# Mutating a nanobody against a DprA winged helix protein

The starting design was a nanobody modeled against a DprA winged helix domain-containing protein from Luteitalea sp. All structures and outcomes here were computed, and none was tested experimentally.

Target sequence: MPLHPKLQTEEGRDTMKLSGKPMRARTVGAMRPEEDLIVRMKNEFLEMPGLKLTCRQAQRLFGLDSETCTRLLGRLVELRFLLKRPDGTYLLAQ

Starting nanobody: DVQLQASGGGSVQAGGSLRLSCVASQNIFSKNIVGWYRQVPGSQRERVALIIDGDTFYAGSVEGRFTISRDNAKNSIYLQMNNLKPEDSAVYYCRASGRNSYWGQGTQVTVSS

Predicted complex (target, then binder):
């Protein structure tokens, strides 16, 4: 399912691009689709600590539409996991 | 149909260098996020290096040793790998990510101590 299968990985399984309901997550186990995406996004920044992304770049990297990407990046800033620079780039918070 | 062909892998002793190449059958690298990933059998595929809008990004384990580059005229991306270590041994995959995701078939890199 890596990056893909059920959720998105091969056919741009980053499901946000492929459906208006990227939330096809199994509810058993209490994990929401958005929380799964948040974890995946966090892992990408952690694996590449110098990564800096605009929202548009993040949309392309994660395969998300603009609305979803803006919302998820905003949540990561609210959680103090990311910070947003004045030039519109997002990067790991210290 | 877009095809990515990776090459340049091989066997080398620790401390050595290799240069990987990935050629696309169409002009897809100029407008997409492009990169190199690697996978050791039994592990998840990991990102090694990316180019996003002209900026380069590297996994911490390879920073300073690996350099990604792109030649749009040749529809190619490259990974120069210097000071190779046994833990760099893996199958290396090139990728172009945008509206669709395209992967190369992989090229084996083996670094012996």
């Amino acid at each position: 399912m890596p990056l893909h299968p059920k959720l998105q990985t091969e056919e741009g399984r980053d499901t946000m691009k492929l459906s208006g309901k990227p939330m096809r997550a199994r509810t058993v186990g209490a994990m929401r689709p958005e929380e799964d995406l948040i974890v995946r996004m966090k892992n990408e920044f952690l694996e590449m600590p110098g990564l800096k992304l605009t929202c548009r770049q993040a949309q392309r990297l994660f395969g998300l539409d603009s609305e979803t990407c803006t919302r998820l990046l905003g949540r990561l800033v609210e959680l103090r996991f990311l910070l947003k620079r004045p030039d519109g780039t997002y990067l790991l918070a210290q | 149909d877009v095809q990515l062909q990776a090459s340049g892998g091989g066997s080398v002793q620790a401390g050595g260098s290799l240069r990987l190449s990935c050629v696309a059958s169409q002009n897809i690298f100029s407008k997409n996020i492009v990169g190199w990933y690697r996978q050791v059998p039994g592990s998840q595929r990991e990102r090694v290096a990316l180019i996003i809008d002209g900026d380069t990004f590297y996994a911490g384990s390879v920073e300073g040793r690996f350099t990604i580059s792109r030649d749009n005229a040749k529809n190619s991306i490259y990974l120069q790998m210097n000071n190779l270590k046994p833990e760099d041994s893996a199958v290396y995959y090139c990728r172009a990510s945008g509206r669709n995701s395209y992967w190369g078939q992989g090229t084996q890199v083996t670094v012996s101590s």

Numbering runs sequentially along each chain, without an antibody scheme. Target residues are identified as such, and all others belong to the nanobody.

The nanobody sat across helices and a loop of the target. Ile33 in CDR1 rested on target Arg60 and Leu61. In CDR2, Leu50 met target Met48 and Leu61, Ile52 and Asp53 engaged target Gln57, and Phe57 lay along target Gly50, Leu51 and Lys52. Framework Arg47 formed a salt bridge with target Glu44. Each variant was compared with the baseline, the best design up to that point.

## Isoleucine 33 to phenylalanine

The variant carrying isoleucine 33 to phenylalanine lost predicted binding strength against the baseline. Ile33 had fitted against target Arg60 and Leu61, whereas the variant could not be placed reliably. A rigid ring may have been too bulky here.

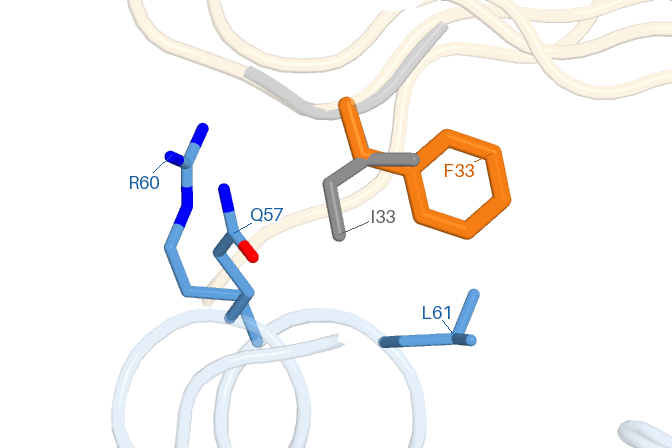
Isoleucine 33 to phenylalanine, overlaid on the earlier pose near target Gln57, Arg60 and Leu61, with the old side chain gray, the new one orange and target residues blue. These views use one predicted model apiece and draw its polar contacts as dashes; the text follows the consensus of the predictions, so the two can differ.

## Asparagine 32 to alanine, phenylalanine 57 to methionine, tyrosine 58 to serine

This variant was predicted to bind less tightly than the baseline, and its placement was uncertain. Asn32 had only grazed target Arg60, and Tyr58 target Met48. Replacing the flat Phe57 ring along the target loop with a flexible chain was the likeliest cost, though it was not tested separately.

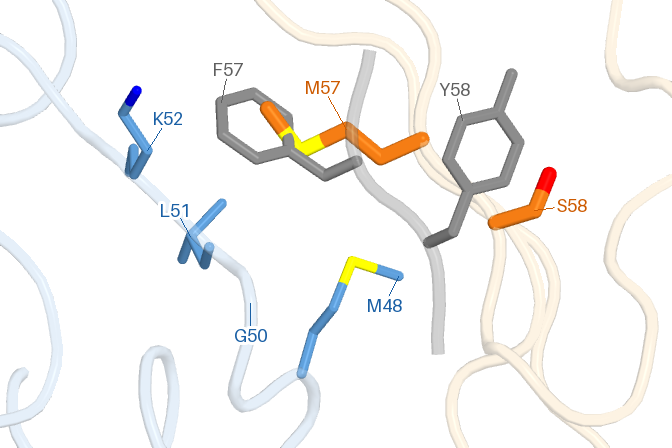
Phenylalanine 57 to methionine and tyrosine 58 to serine, with target Met48, Gly50, Leu51 and Lys52.

## Leucine 50 to valine, isoleucine 52 to proline, serine 97 to aspartate

Modeling suggested that these mutations greatly loosened binding, leaving no dependable pose. Valine may have fallen short of target Met48 and Leu61, while proline could have distorted CDR2 beside target Gln57. Aspartate added a charge in CDR3, where Ser97 had brushed target Arg60 and Leu61.

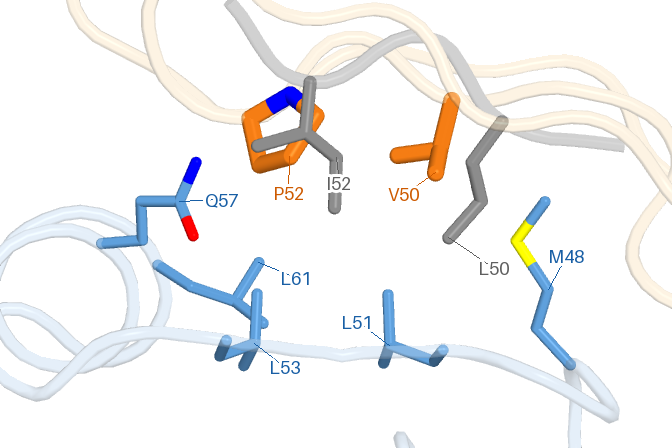
Isoleucine 52 to proline and leucine 50 to valine, with target Met48, Gln57 and Leu61.

## Lysine 31 to tryptophan, arginine 99 to lysine

In the presence of these two mutations, predicted binding was greatly enhanced, and the variant became the baseline. Lys31 had skimmed target Arg60, but Trp31 held no lasting contact. Lys99 lightly touched that arginine, where Arg99 had made no stable contact.

The gains appeared elsewhere as the pose shifted. Asn32 hydrogen-bonded to target Arg60, Asp55 formed a salt bridge with target Lys52, and Arg95 hydrogen-bonded to the backbone of target Leu61. Removing a positive charge near the target arginine may have allowed this, but neither mutation could be credited alone.

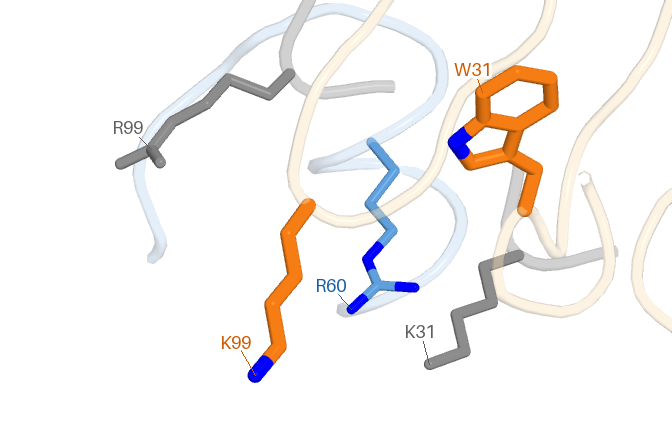
Lysine 31 to tryptophan and arginine 99 to lysine, with target Arg60.

## Aspartate 55 to isoleucine, arginine 95 to leucine

This pair appeared to impair modeled binding severely, and no convincing pose emerged. Asp55 had paired with target Lys52, while Arg95 had touched target Pro2 and bonded to the target Leu61 backbone. Hydrocarbon side chains can supply neither polar interaction, which probably explained the loss.

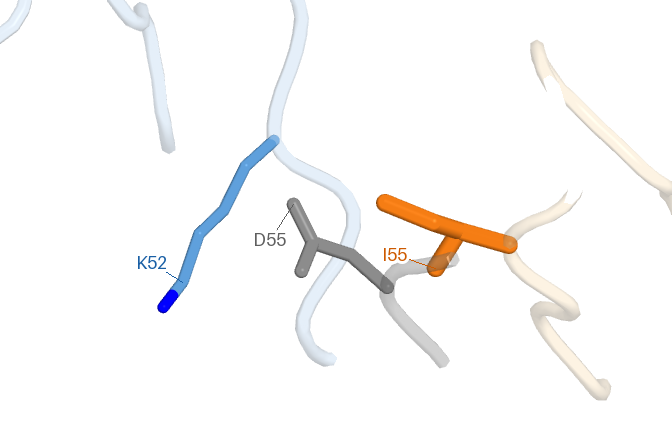
Aspartate 55 to isoleucine, with target Lys52.

## Isoleucine 33 to valine, arginine 95 to methionine

Predicted binding under these mutations was impaired. Val33 kept isoleucine's packing against target Arg60 and Leu61, but Met95 lost both of arginine's contacts. The pose shifted, and Ser97 gained a hydrogen bond to the target Arg60 backbone, apparently too little to compensate. The contacts pointed to position 95 as the likelier cause.

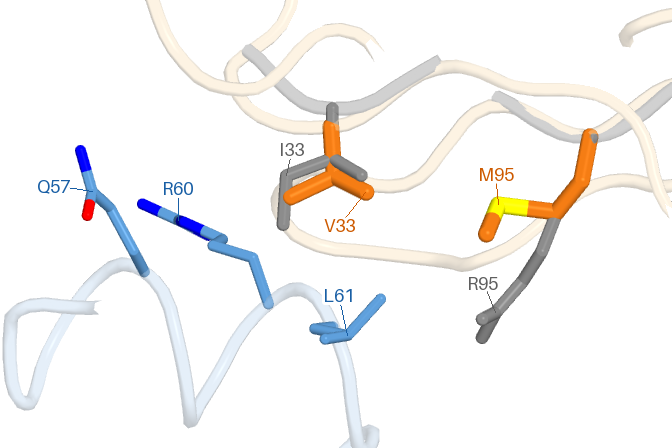
Isoleucine 33 to valine and arginine 95 to methionine near target Gln57, Arg60 and Leu61, with the old nanobody overlaid on the new pose.

## Asparagine 32 to proline, leucine 50 to glutamate, aspartate 53 to proline

This variant lost much of the baseline's predicted strength and had no trustworthy placement. The prolines removed side chains that had hydrogen-bonded to target Arg60 and Gln57, respectively, and may have strained both loops. Glutamate put a charge where Leu50 had met hydrophobic target Met48 and Leu61, probably another penalty.

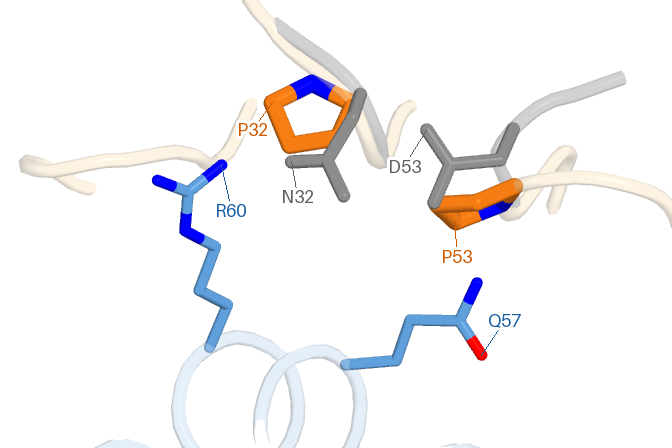
Asparagine 32 to proline and aspartate 53 to proline, overlaid on the earlier pose near target Gln57 and Arg60.

## Aspartate 53 to glycine, alanine 59 to serine, arginine 95 to lysine

The triple variant was expected to bind far less tightly, and its pose was unresolved. Glycine removed the side chain bonded to target Gln57. Lysine kept the charge of Arg95 but lacked its reach and broad hydrogen-bonding group, which may have mattered at the target Leu61 backbone. Ala59 had been only marginally close to target Glu47 and Met48.

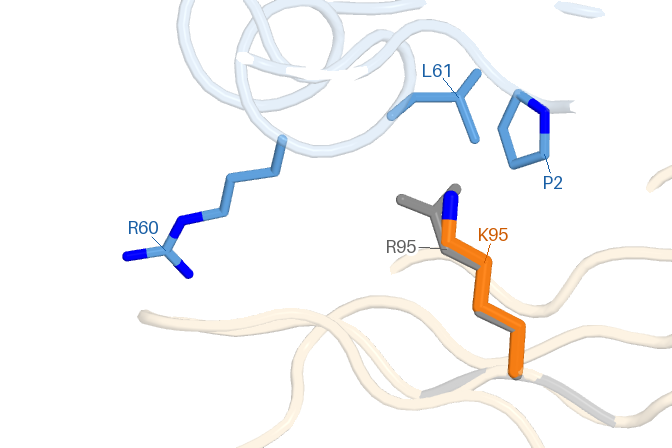
Arginine 95 to lysine, overlaid on the earlier pose near target Pro2, Arg60 and Leu61.

## Aspartate 55 to tyrosine, phenylalanine 57 to arginine

The model suggested that this pair sharply loosened binding, with no credible arrangement of the complex. Both original residues had contacted target Lys52. The mutations removed a negative charge beside that lysine and replaced a ring with a positive charge, plausibly turning attraction into repulsion.

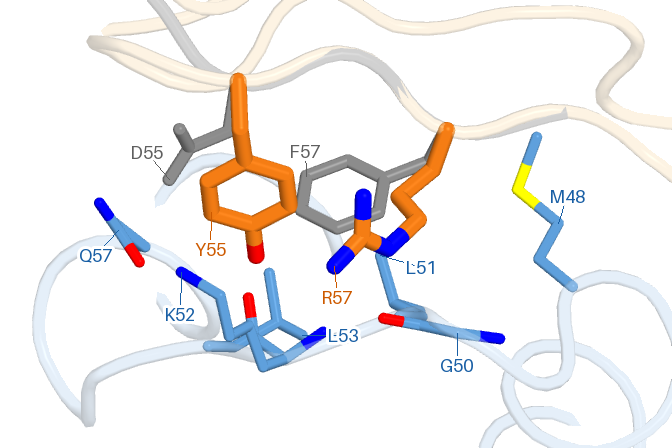
Phenylalanine 57 to arginine and aspartate 55 to tyrosine, overlaid on the earlier pose near target Gly50, Leu51 and Lys52.

## Tyrosine 58 to asparagine, serine 101 to threonine, tyrosine 102 to arginine

With these three mutations, predicted binding was enhanced, and all were carried into the baseline. Asn58, like the tyrosine before it, only grazed target Glu47, Met48 and Pro49. In CDR3, Thr101 gained a faint touch on target Arg60, and position 102 remained without lasting contact. These small differences did not explain the improvement.

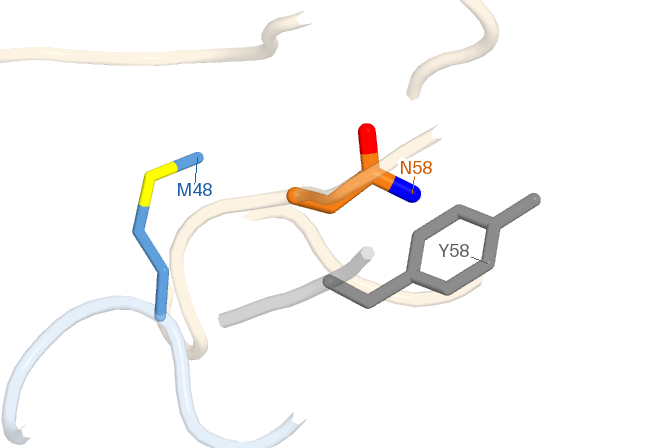
Tyrosine 58 to asparagine, with target Met48.

## Isoleucine 52 to leucine, aspartate 55 to glycine, lysine 99 to tyrosine

This combination appeared to impair computed binding heavily, and the nanobody could not be positioned with confidence. Glycine could not keep the salt bridge to target Lys52, a plausible cause. However, leucine also reshaped the side chain facing target Gln57, and tyrosine replaced a lysine at the edge of target Arg60.

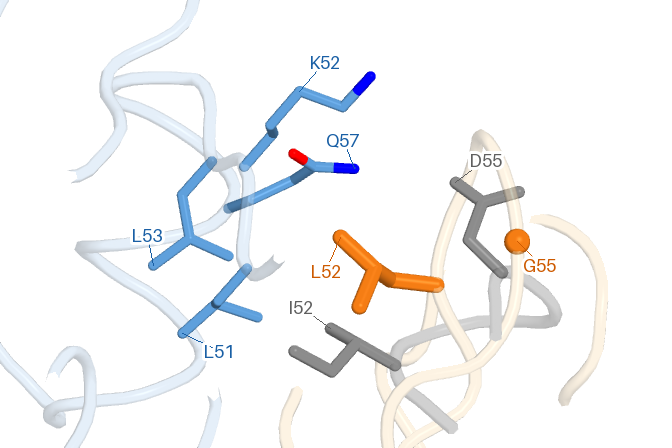
Isoleucine 52 to leucine and aspartate 55 to glycine, with target Lys52, Leu53 and Gln57.

## Phenylalanine 57 to leucine

Predicted binding under phenylalanine 57 to leucine was greatly impaired, with no reliable pose. This single mutation kept the position hydrophobic but removed the ring. The target's Gly50, Leu51 and Lys52 therefore seemed to need a broad, flat partner. Glycine has no side chain, so it leaves backbone exposed for a ring to lie on.

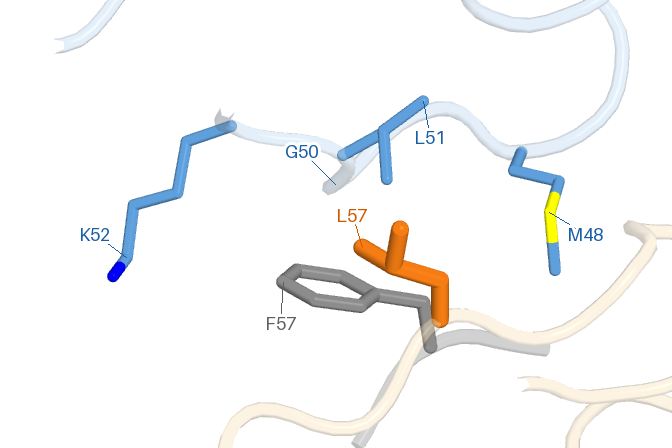
Phenylalanine 57 to leucine, overlaid on the earlier pose near target Gly50, Leu51 and Lys52.

## Isoleucine 52 to alanine, asparagine 58 to tyrosine

This variant lost a great deal of predicted strength, and its pose was doubtful. Alanine removed most of the side chain resting on target Gln57, probably leaving a gap. Restoring Tyr58 at the rim of the interface also undid part of an earlier favorable combination, so either change could have contributed.

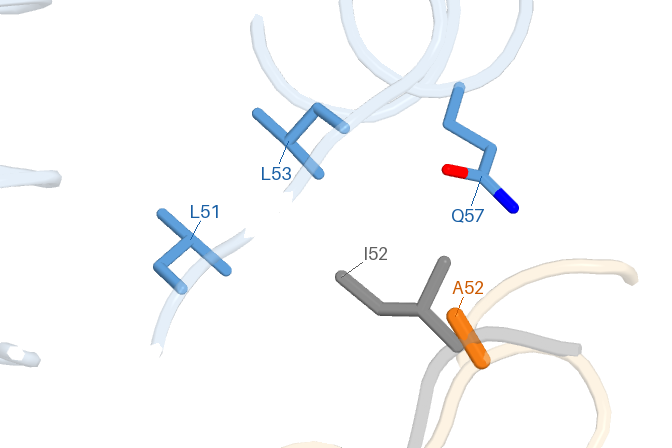
Isoleucine 52 to alanine, overlaid on the earlier pose near target Leu51, Leu53 and Gln57.

## Asparagine 32 to serine, isoleucine 52 to leucine

The double variant was predicted to bind much less tightly than the baseline. Leu52 still met target Gln57 and also reached target Leu53. The shorter Ser32, however, lost asparagine's hydrogen bond and packing with target Arg60, keeping only a glancing contact. That loss probably outweighed the added packing, although leucine was never tested alone.

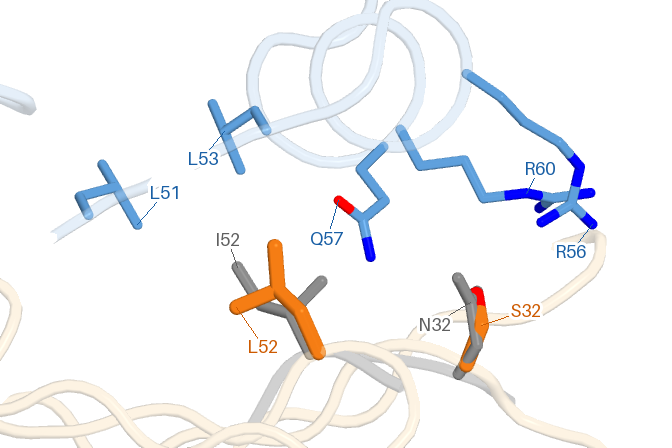
Isoleucine 52 to leucine and asparagine 32 to serine, with target Leu53, Gln57 and Arg60.

## Phenylalanine 57 to tyrosine

The modeled complex suggested that phenylalanine 57 to tyrosine tightened binding, and this variant became the baseline. The ring still lay on target Gly50 and Leu51, while the contact with target Lys52 became a hydrogen bond to its backbone. Tyrosine apparently kept the flat surface that methionine, arginine and leucine lacked, and added a hydroxyl within reach of a partner.

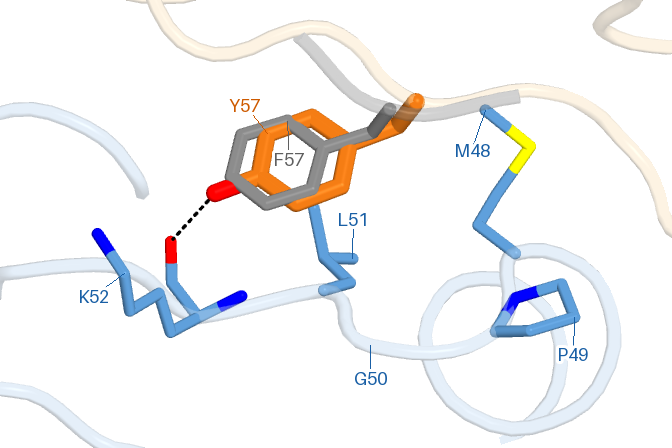
Phenylalanine 57 to tyrosine, with target Gly50, Leu51 and Lys52.

## Isoleucine 52 to aspartate

In the presence of isoleucine 52 to aspartate, predicted binding was greatly diminished, and no secure pose remained. Although target Gln57 is polar, isoleucine had engaged it through packing. A short, charged side chain probably covered it poorly and was costly to remove from water.

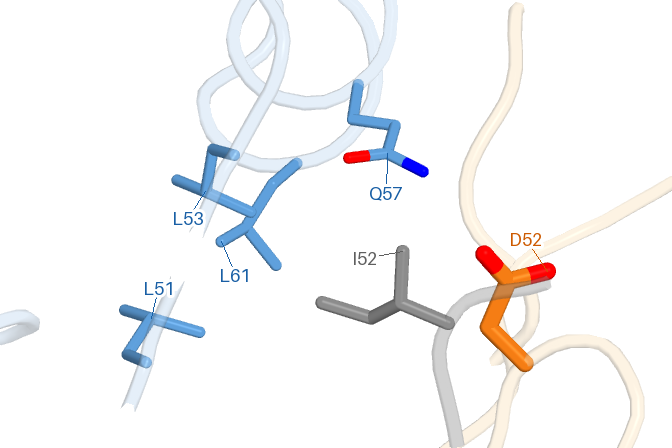
Isoleucine 52 to aspartate, overlaid on the earlier pose near target Leu51, Leu53, Gln57 and Leu61.

## What the predictions favored for this target

The best design carried Trp31, Tyr57, Asn58, Lys99, Thr101 and Arg102. It had a confidently modeled interface and was predicted to bind far better than the start.

Best design: DVQLQASGGGSVQAGGSLRLSCVASQNIFSWNIVGWYRQVPGSQRERVALIIDGDTYNAGSVEGRFTISRDNAKNSIYLQMNNLKPEDSAVYYCRASGKNTRWGQGTQVTVSS

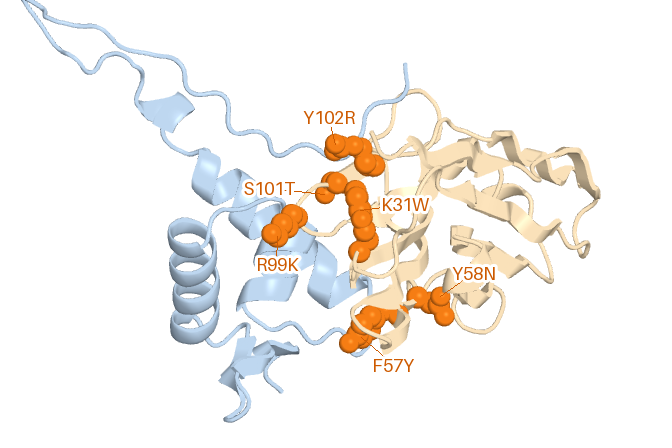
The whole final complex, with the target pale blue, the nanobody pale orange and side chains that differ from the start as orange spheres.

Along the target loop from Gly50 to Lys52, the predictions favored an aromatic ring at 57, preferably tyrosine, with Asp55 pairing with the lysine. On the target helix bearing Gln57, Arg60 and Leu61, they favored compact hydrophobic side chains at 33, 50 and 52. Around these, Asn32, Asp53, Arg95 and the Gly98 backbone supplied hydrogen bonds.

The framework also contributed, although these positions were never varied. Arg47 formed salt bridges with target Glu44 and Glu47, the Gly60 backbone bonded to that of target Glu47, and Arg45 and Trp103 rested on target Pro5.

The single mutations argued against a bulky ring at 33, a negative charge at 52 and loss of the ring at 57. Less directly, the combined mutations argued against prolines at contact positions in CDR1 and CDR2, and against giving up the polar side chains at 32, 53, 55 and 95.